Engineer: The target is a DUF86 domain-containing protein from Chloroflexota, possibly just one domain of it: MGEGVKALDAGYLELIKRLVDRLERLSADSTYAHHASGLRGSLLRNIGHIEAGIEVNTTELDQLVEYGFEILRQAAREIGAKR

The starting binder is a nanobody: QVQLQESGGGLEQPGGSLRLSCATSGVITSSTPMGWYRQAPGKQRELVATFVSESFTDYADFVEGRFTISRDNAKNTVYLQMNGLRPEDTAVYYCHAFRLRLRSGEIYEYWGQGTQVTVSS

Predicted structure:
């Protein structure tokens, strides 16, 4: 599929960057911090490719983004359950 | 309706093996990230492993290479191969699927009913 750049608009790229920032801000004590670190690396590589004009696998990128939001949700639940 | 059905739990001795299966139905597709969580009595549910894509699988640190997540797309089934079982692996294991529709913000989250894994000395 050669539609990766066309399917990615400035809004989506900004969403991915905000997701990366939120993943970075997870507490080191969270059980999700390790997962966030690995995922953040993959998202950053995709951001770099997009900004360099290199085609990305958009299906996989969407999967990574979904997983990132799952991680943030579960980390929030972890905090709530401890309280 | 979407259903996640776990199987393969049971009683094992330390060092033993189990393979958990999660059969999916409904709108869950081969592109949907799926994973396994576990919850021991008195503890918070924690992520064990996630199959995100063919090139991205993720594991908790405590797995230490002992478990392997995989997907058989023809059977719409996700597996967790558990080797080197330890008493601390004792928990209910839940299959999990998560979808986010980015444009609407709608979240679809599915949990199985759980399968018990017990590792005794």
């Amino acid at each position: 599929m050669g539609e990766g750049v066309k399917a990615l608009d400035a809004g989506y790229l900004e969403l991915i960057k905000r997701l990366v920032d939120r993943l970075e801000r997870l507490s080191a004590d969270s059980t999700y911090a390790h997962h966030a670190s690995g995922l953040r690396g993959s998202l950053l590589r995709n951001i770099g490719h997009i900004e360099a004009g290199i085609e990305v696998n958009t299906t996989e990128l969407d999967q990574l983004v979904e997983y990132g939001f799952e991680i943030l949700r579960q980390a929030a639940r972890e905090i709530g359950a401890k309280r | 309706q979407v259903q996640l059905q776990e199987s393969g739990g049971g009683l094992e001795q330390p060092g033993g093996s189990l393979r958990l299966s999660c059969a999916t139905s409904g709108v869950i597709t081969s592109s949907t990230p799926m994973g396994w969580y576990r919850q021991a009595p008195g503890k918070q549910r924690e992520l064990v492993a996630t199959f995100v894509s063919e090139s991205f699988t993720d594991y908790a640190d405590f797995v230490e290479g002992r478990f392997t997540i995989s997907r058989d797309n023809a059977k719409n089934t996700v597996y967790l191969q558990m080797n080197g079982l330890r008493p601390e692996d004792t928990a209910v294991y839940y299959c999990h699927a998560f979808r986010l529709r980015l444009r609407s913000g709608e979240i679809y989250e599915y949990w199985g009913q759980g399968t018990q894994v017990t590792v005794s000395s």

How does it sit?

Analyst: It lies across the target's helices. Binder CDR2 covers target Leu64 and Tyr67 and reaches His35 and Glu60, while CDR3 follows the charged stretch from target Glu66 to Arg77. CDR1 and the framework add further contacts. Numbering is sequential along each chain, not an antibody scheme. Structures and outcomes alike are computed, not measured, with each change's effect deduced from how a model rates the predicted interface.

Engineer: What happens with D58L and L102F in the binder?

Analyst: The pair is predicted to impair binding severely. Binder Asp58 in CDR2 hydrogen-bonds to target His35 and Tyr67, which a leucine side chain cannot do, and binder Leu102 in CDR3 rests against target Tyr12, where phenylalanine would need more room. The candidate cannot be placed reliably, so either could be responsible. The start remains the running best.

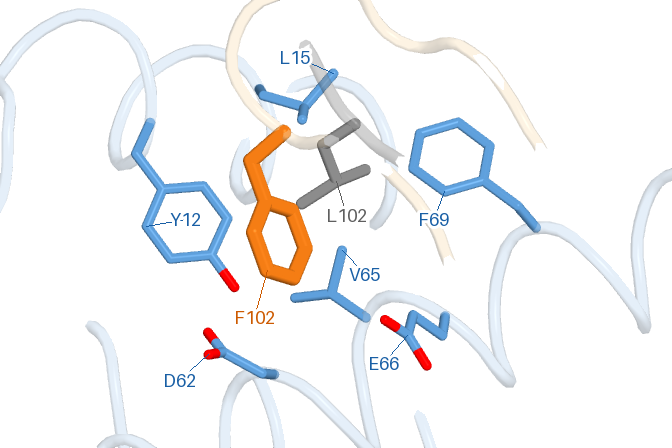
L102F near target Tyr12, Val65 and Phe69, with the old side chain gray, the new one orange and target residues blue. These views use one predicted model apiece and draw its polar contacts as dashes; the description keeps to bonds found in a majority of the models.

Engineer: And D58Y with L102S?

Analyst: Predicted binding is essentially unchanged, so neither is kept. Binder Tyr58 still touches target His35 and Tyr67, without the hydrogen bonds, so those bonds appear dispensable. The small binder Ser102 leaves target Tyr12, but binder Arg103 moves against that ring and forms a salt bridge with target Asp9. This may offset the losses, which include some framework contacts.

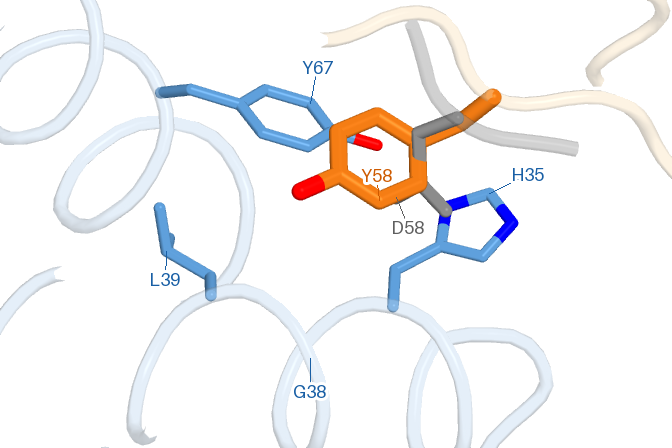
D58Y beside target His35 and Tyr67.

Engineer: What about F56I and I107R?

Analyst: This candidate ranks far worse, has no dependable docked structure and is dropped. Binder Phe56 in CDR2 lies among target Gly38, Leu39, Ser42, Leu64 and Tyr67, a patch that a smaller, branched isoleucine may cover poorly. Binder Ile107 in CDR3 touches target Arg73, where arginine would bring like charges together. Either could explain the result.

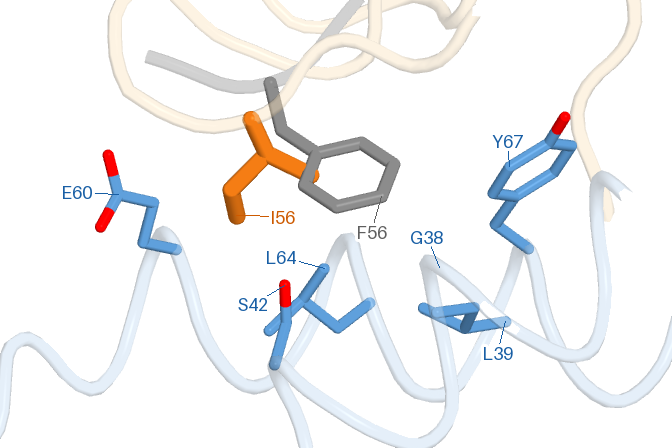
F56I among target Gly38, Leu39, Ser42, Leu64 and Tyr67.

Engineer: How do R99N and E109L fare?

Analyst: They are predicted to destabilize the complex greatly, and are discarded. In CDR3, binder Arg99 forms a salt bridge with target Glu66, while binder Glu109 pairs with target Arg73 and Arg77 and hydrogen-bonds to Gln74. Neutral replacements cannot make salt bridges, a plausible cause, though the model settles on no arrangement that would confirm it.

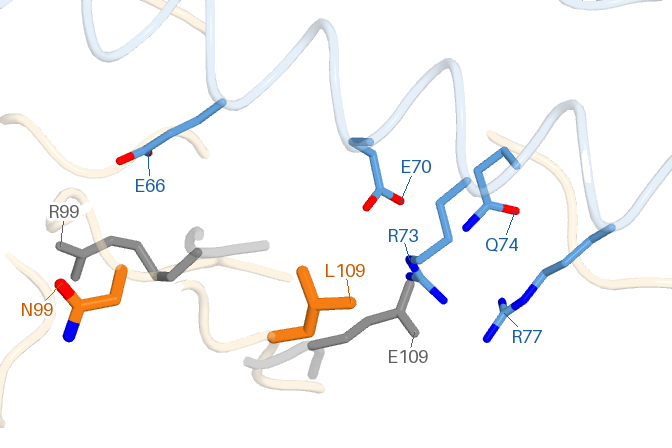
R99N and E109L with target Glu66, Arg73, Gln74 and Arg77.

Engineer: What do S31T and S55T do?

Analyst: They leave predicted binding about level, so the start stays the running best. Binder residue 31 in CDR1 bonds to target Gln63 through its backbone, which threonine preserves. Binder Thr55 in CDR2 retains a hydroxyl and the hydrogen bond to target Glu60. Binder Gln44 loses target Glu78 and Ala81, with little apparent consequence.

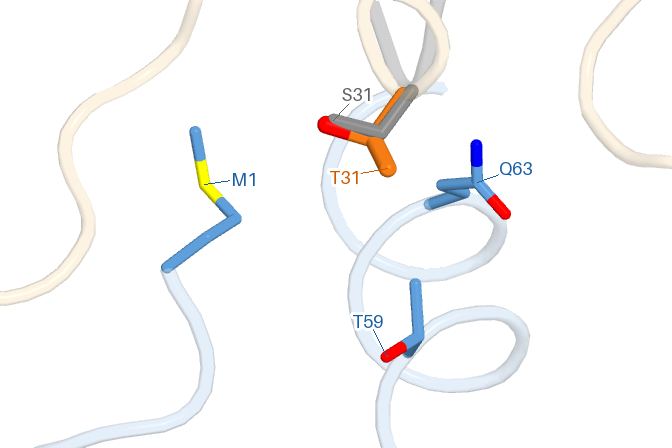
S31T near target Thr59 and Gln63.

Engineer: Suppose S31T comes with D58S.

Analyst: That is predicted to strengthen binding, and both enter the running best. Binder Thr31 keeps its backbone bond, and Ser58 still hydrogen-bonds to target His35 and Tyr67, though it nestles less against His35. The framework shifts: binder Leu47 gains a backbone bond to target His35 and binder Glu46 meets the target's own Thr31, while binder Tyr37 and Gln44 lose contacts. The shorter serine may permit this, but neither change appears alone.

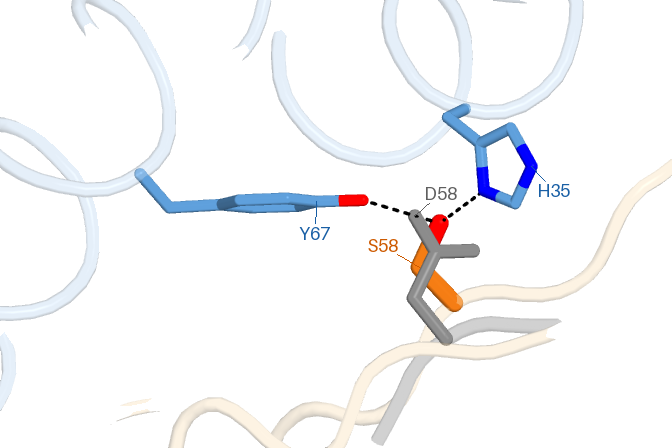
D58S beside target His35 and Tyr67.

Engineer: On that background, what about S53Y and L100R?

Analyst: The pair is predicted to weaken binding sharply and is set aside. Binder Ser53 in CDR2 hydrogen-bonds to target Glu60, where tyrosine may be too bulky. Binder Leu100 in CDR3 bonds to target Glu66 through its backbone and leans on Phe69, a nonpolar contact that arginine may suit less. With the candidate's placement uncertain, these are only inferences.

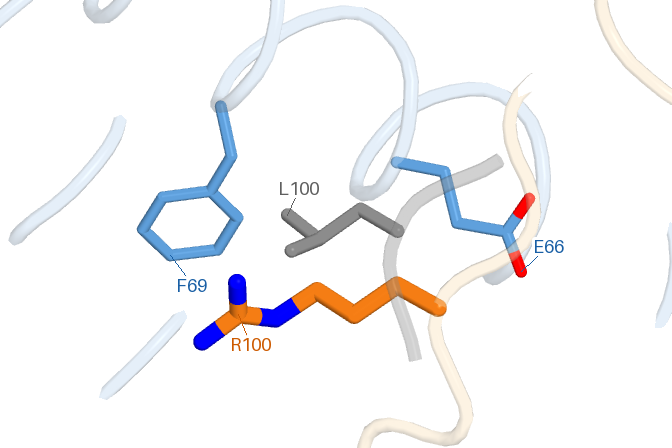
L100R near target Glu66 and Phe69.

Engineer: And S58N with F98L?

Analyst: It ranks far below the running best, which stands. Binder Phe98 in CDR3 spreads its ring over target Glu66, Tyr67 and Glu70, and leucine offers less surface. Binder Asn58 could in principle hydrogen-bond to target His35 and Tyr67 as serine does. That makes the lost ring a reasonable suspect, but no trustworthy complex emerges to separate them.

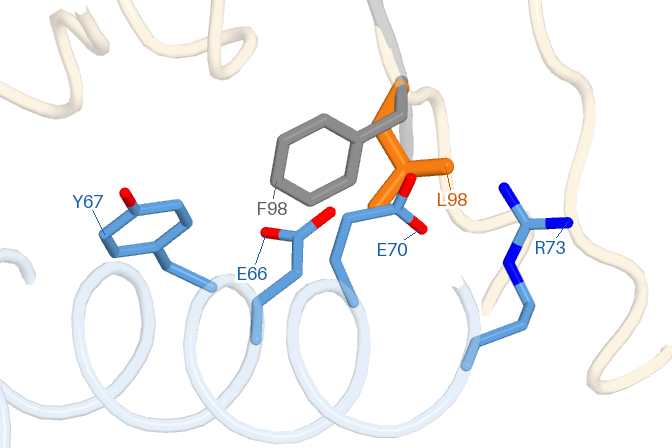
F98L laid onto the earlier design's pose, with target Glu66, Tyr67, Glu70 and Arg73.

Engineer: How about V52Y and S53N?

Analyst: Together they are predicted to diminish binding greatly, and the candidate is dropped without a credible docking. Binder Val52 in CDR2 fits against target Gln63, Leu64 and Tyr67, where a tyrosine ring could cause crowding. Asparagine at binder position 53, next to target Glu60, is a milder change that remains able to hydrogen-bond.

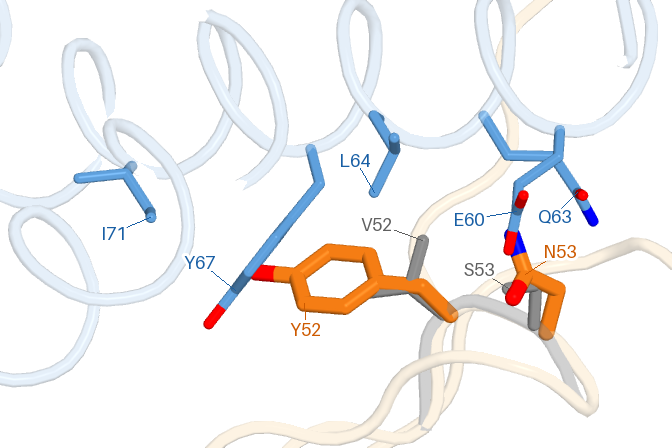
V52Y and S53N laid onto the earlier design's pose, with target Glu60, Gln63, Leu64 and Tyr67.

Engineer: What if S53N comes with S58D?

Analyst: This is predicted to improve binding, and both are carried forward. Binder Asn53 hydrogen-bonds to the backbone of target Glu60 and also to Gln63, which suits its longer amide side chain. The restored binder Asp58 keeps the hydrogen bonds and again rests against target His35, while the framework contacts gained alongside Ser58 disappear. Credit belongs to the pair, though the result suggests Tyr52 was the previous candidate's problem.

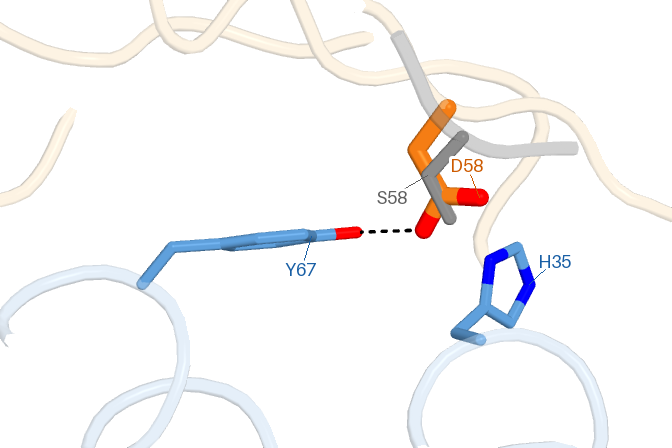
S58D beside target His35 and Tyr67.

Engineer: What comes of R101D and I107Y in CDR3?

Analyst: They are predicted to boost binding and join the running best. Binder Tyr107 keeps isoleucine's contact with target Arg73, and also lies against Glu70 and hydrogen-bonds to it, as a ring bearing a hydroxyl can. Binder Leu102 gains target Asp62 and Val65, while binder Glu109 loses its bonds to target Arg73 and Gln74. Binder residue 101 makes no lasting contact before or after, so tyrosine is the more visible explanation, but the charge reversal could act indirectly.

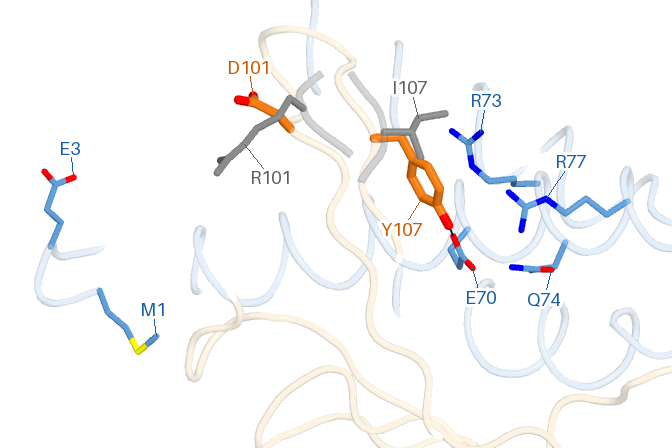
I107Y and R101D with target Glu70, Arg73, Gln74 and Arg77.

Engineer: And Y59F with L102Q?

Analyst: The candidate ranks far worse and is not kept. Binder Phe59 in CDR2 preserves the backbone bond to target His34. Binder Gln102, however, gives up leucine's contacts with target Tyr12, Asp62, Val65 and Glu66 and touches Val5 instead, and the bridge from binder Arg99 to target Glu66 disappears. A polar residue may unsettle the loop, yet serine was tolerated earlier, when leucine touched less, so any preference seems to depend on context.

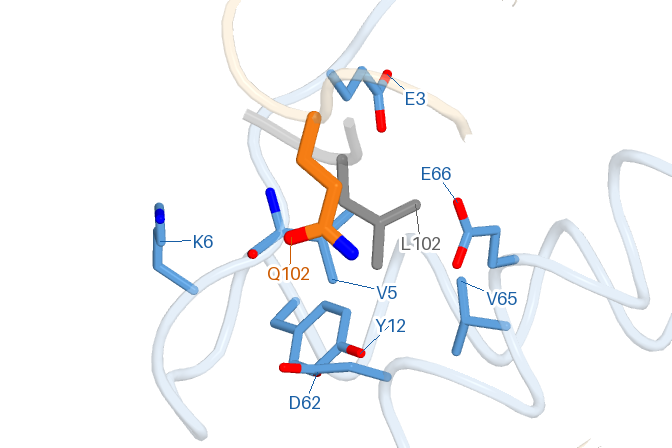
L102Q with target Val5, Tyr12, Asp62, Val65 and Glu66.

Engineer: What about R99K and Y107W?

Analyst: These are predicted to weaken binding, so the running best holds. Binder Lys99 maintains the salt bridge to target Glu66. Binder Trp107 stays against target Arg73 but, lacking the hydroxyl, no longer engages Glu70, and binder Phe98 slips off target Glu66 and Tyr67. A new bond from binder Tyr37 to target Glu70 apparently does not compensate.

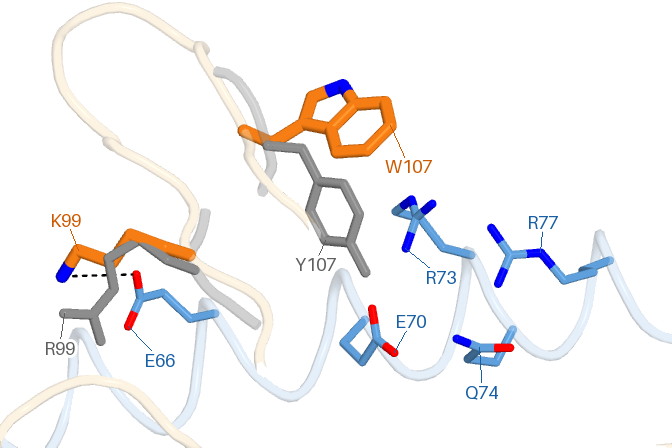
Y107W and R99K with target Glu66, Glu70 and Arg73.

Engineer: How do N53S and L100V compare?

Analyst: They rank worse, and neither is adopted. Binder Ser53 bonds to target Glu60 but loses asparagine's hydrogen bond to Gln63, and binder Thr50 loses its bond to target Tyr67. Binder Val100 retains the backbone bond to target Glu66 and the contact with Phe69. Other bonds form, including one from binder Val52's backbone to target Gln63, so the contacts only partly explain the decline.

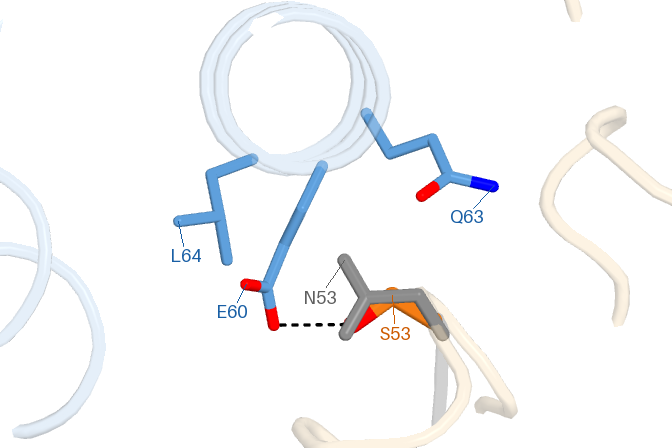
N53S near target Glu60, Gln63 and Leu64.

Engineer: And V52L with F98S?

Analyst: The pair is predicted to destabilize the complex severely and is discarded. Binder Leu52 would put a longer side chain against target Gln63, Leu64 and Tyr67, while binder Ser98 removes the ring covering target Glu66, Tyr67 and Glu70. Both positions have featured in large declines before, always with a partner change, and the unresolved docking cannot distinguish them.

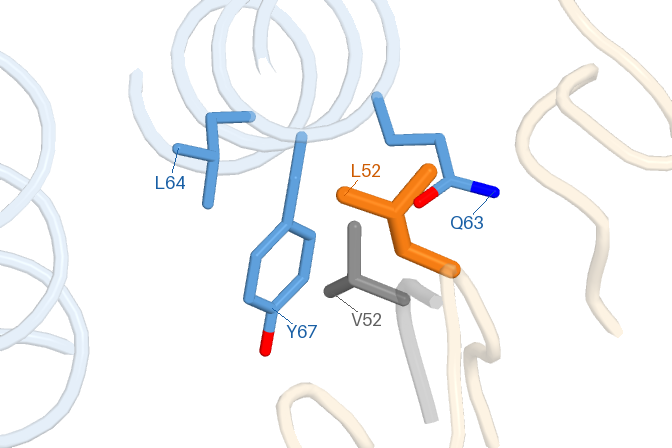
V52L beside target Gln63, Leu64 and Tyr67.

Engineer: What happens with R99Y and Y107W?

Analyst: They are predicted to impair binding drastically, leaving no convincing complex and the running best unchanged. Binder Trp107 again removes the hydroxyl that bonds to target Glu70, and binder Tyr99 cannot form a salt bridge with target Glu66. This candidate differs from the Lys99 one only at that position and falls much further, suggesting that positive charge matters there.

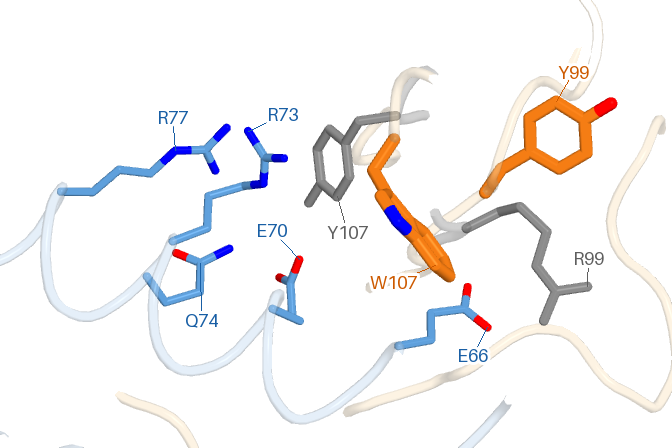
Y107W and R99Y laid onto the earlier design's pose, with target Glu66, Glu70 and Arg73.

Engineer: Which design is best overall?

Analyst: The one carrying S31T, S53N, R101D and I107Y, with Asp58 restored: QVQLQESGGGLEQPGGSLRLSCATSGVITSTTPMGWYRQAPGKQRELVATFVNESFTDYADFVEGRFTISRDNAKNTVYLQMNGLRPEDTAVYYCHAFRLDLRSGEYYEYWGQGTQVTVSS

It ranks far better than the start, and its interface is predicted with confidence.

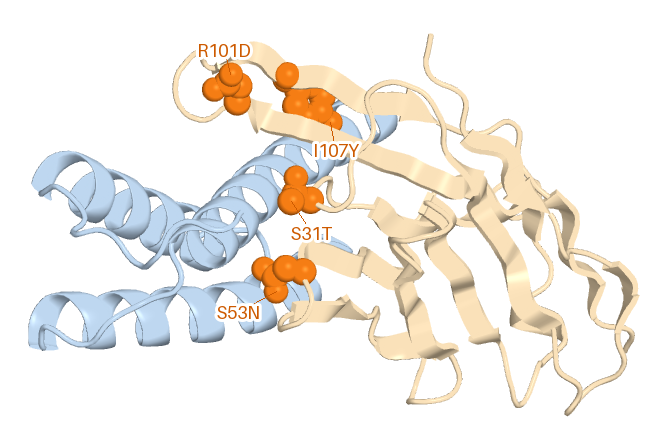
The whole final complex, target pale blue and binder pale orange, with side chains that differ from the start as orange spheres.

Engineer: So what does this target want from a binder?

Analyst: The predictions favor close nonpolar contact around target Leu64 and Tyr67, from a compact binder Val52 and aromatic Phe56 and Phe98. Around it they favor hydrogen bonding, from binder Asn53 and Ser55 to target Glu60 and from binder Tyr107 to target Glu70. Binder position 58 is more permissive, accepting aspartate, serine or tyrosine, though leucine and asparagine appear only in poorly ranked pairs. In CDR3, they favor a positive residue at 99 facing target Glu66, leucines at 100 and 102 against target Phe69 and Tyr12, and Glu109 paired with target Arg77.

They disfavor enlarging binder Val52, shrinking either phenylalanine, neutralizing the salt bridges, or putting arginine or tryptophan at 107. Because the changes come in pairs, most of these preferences remain inferences.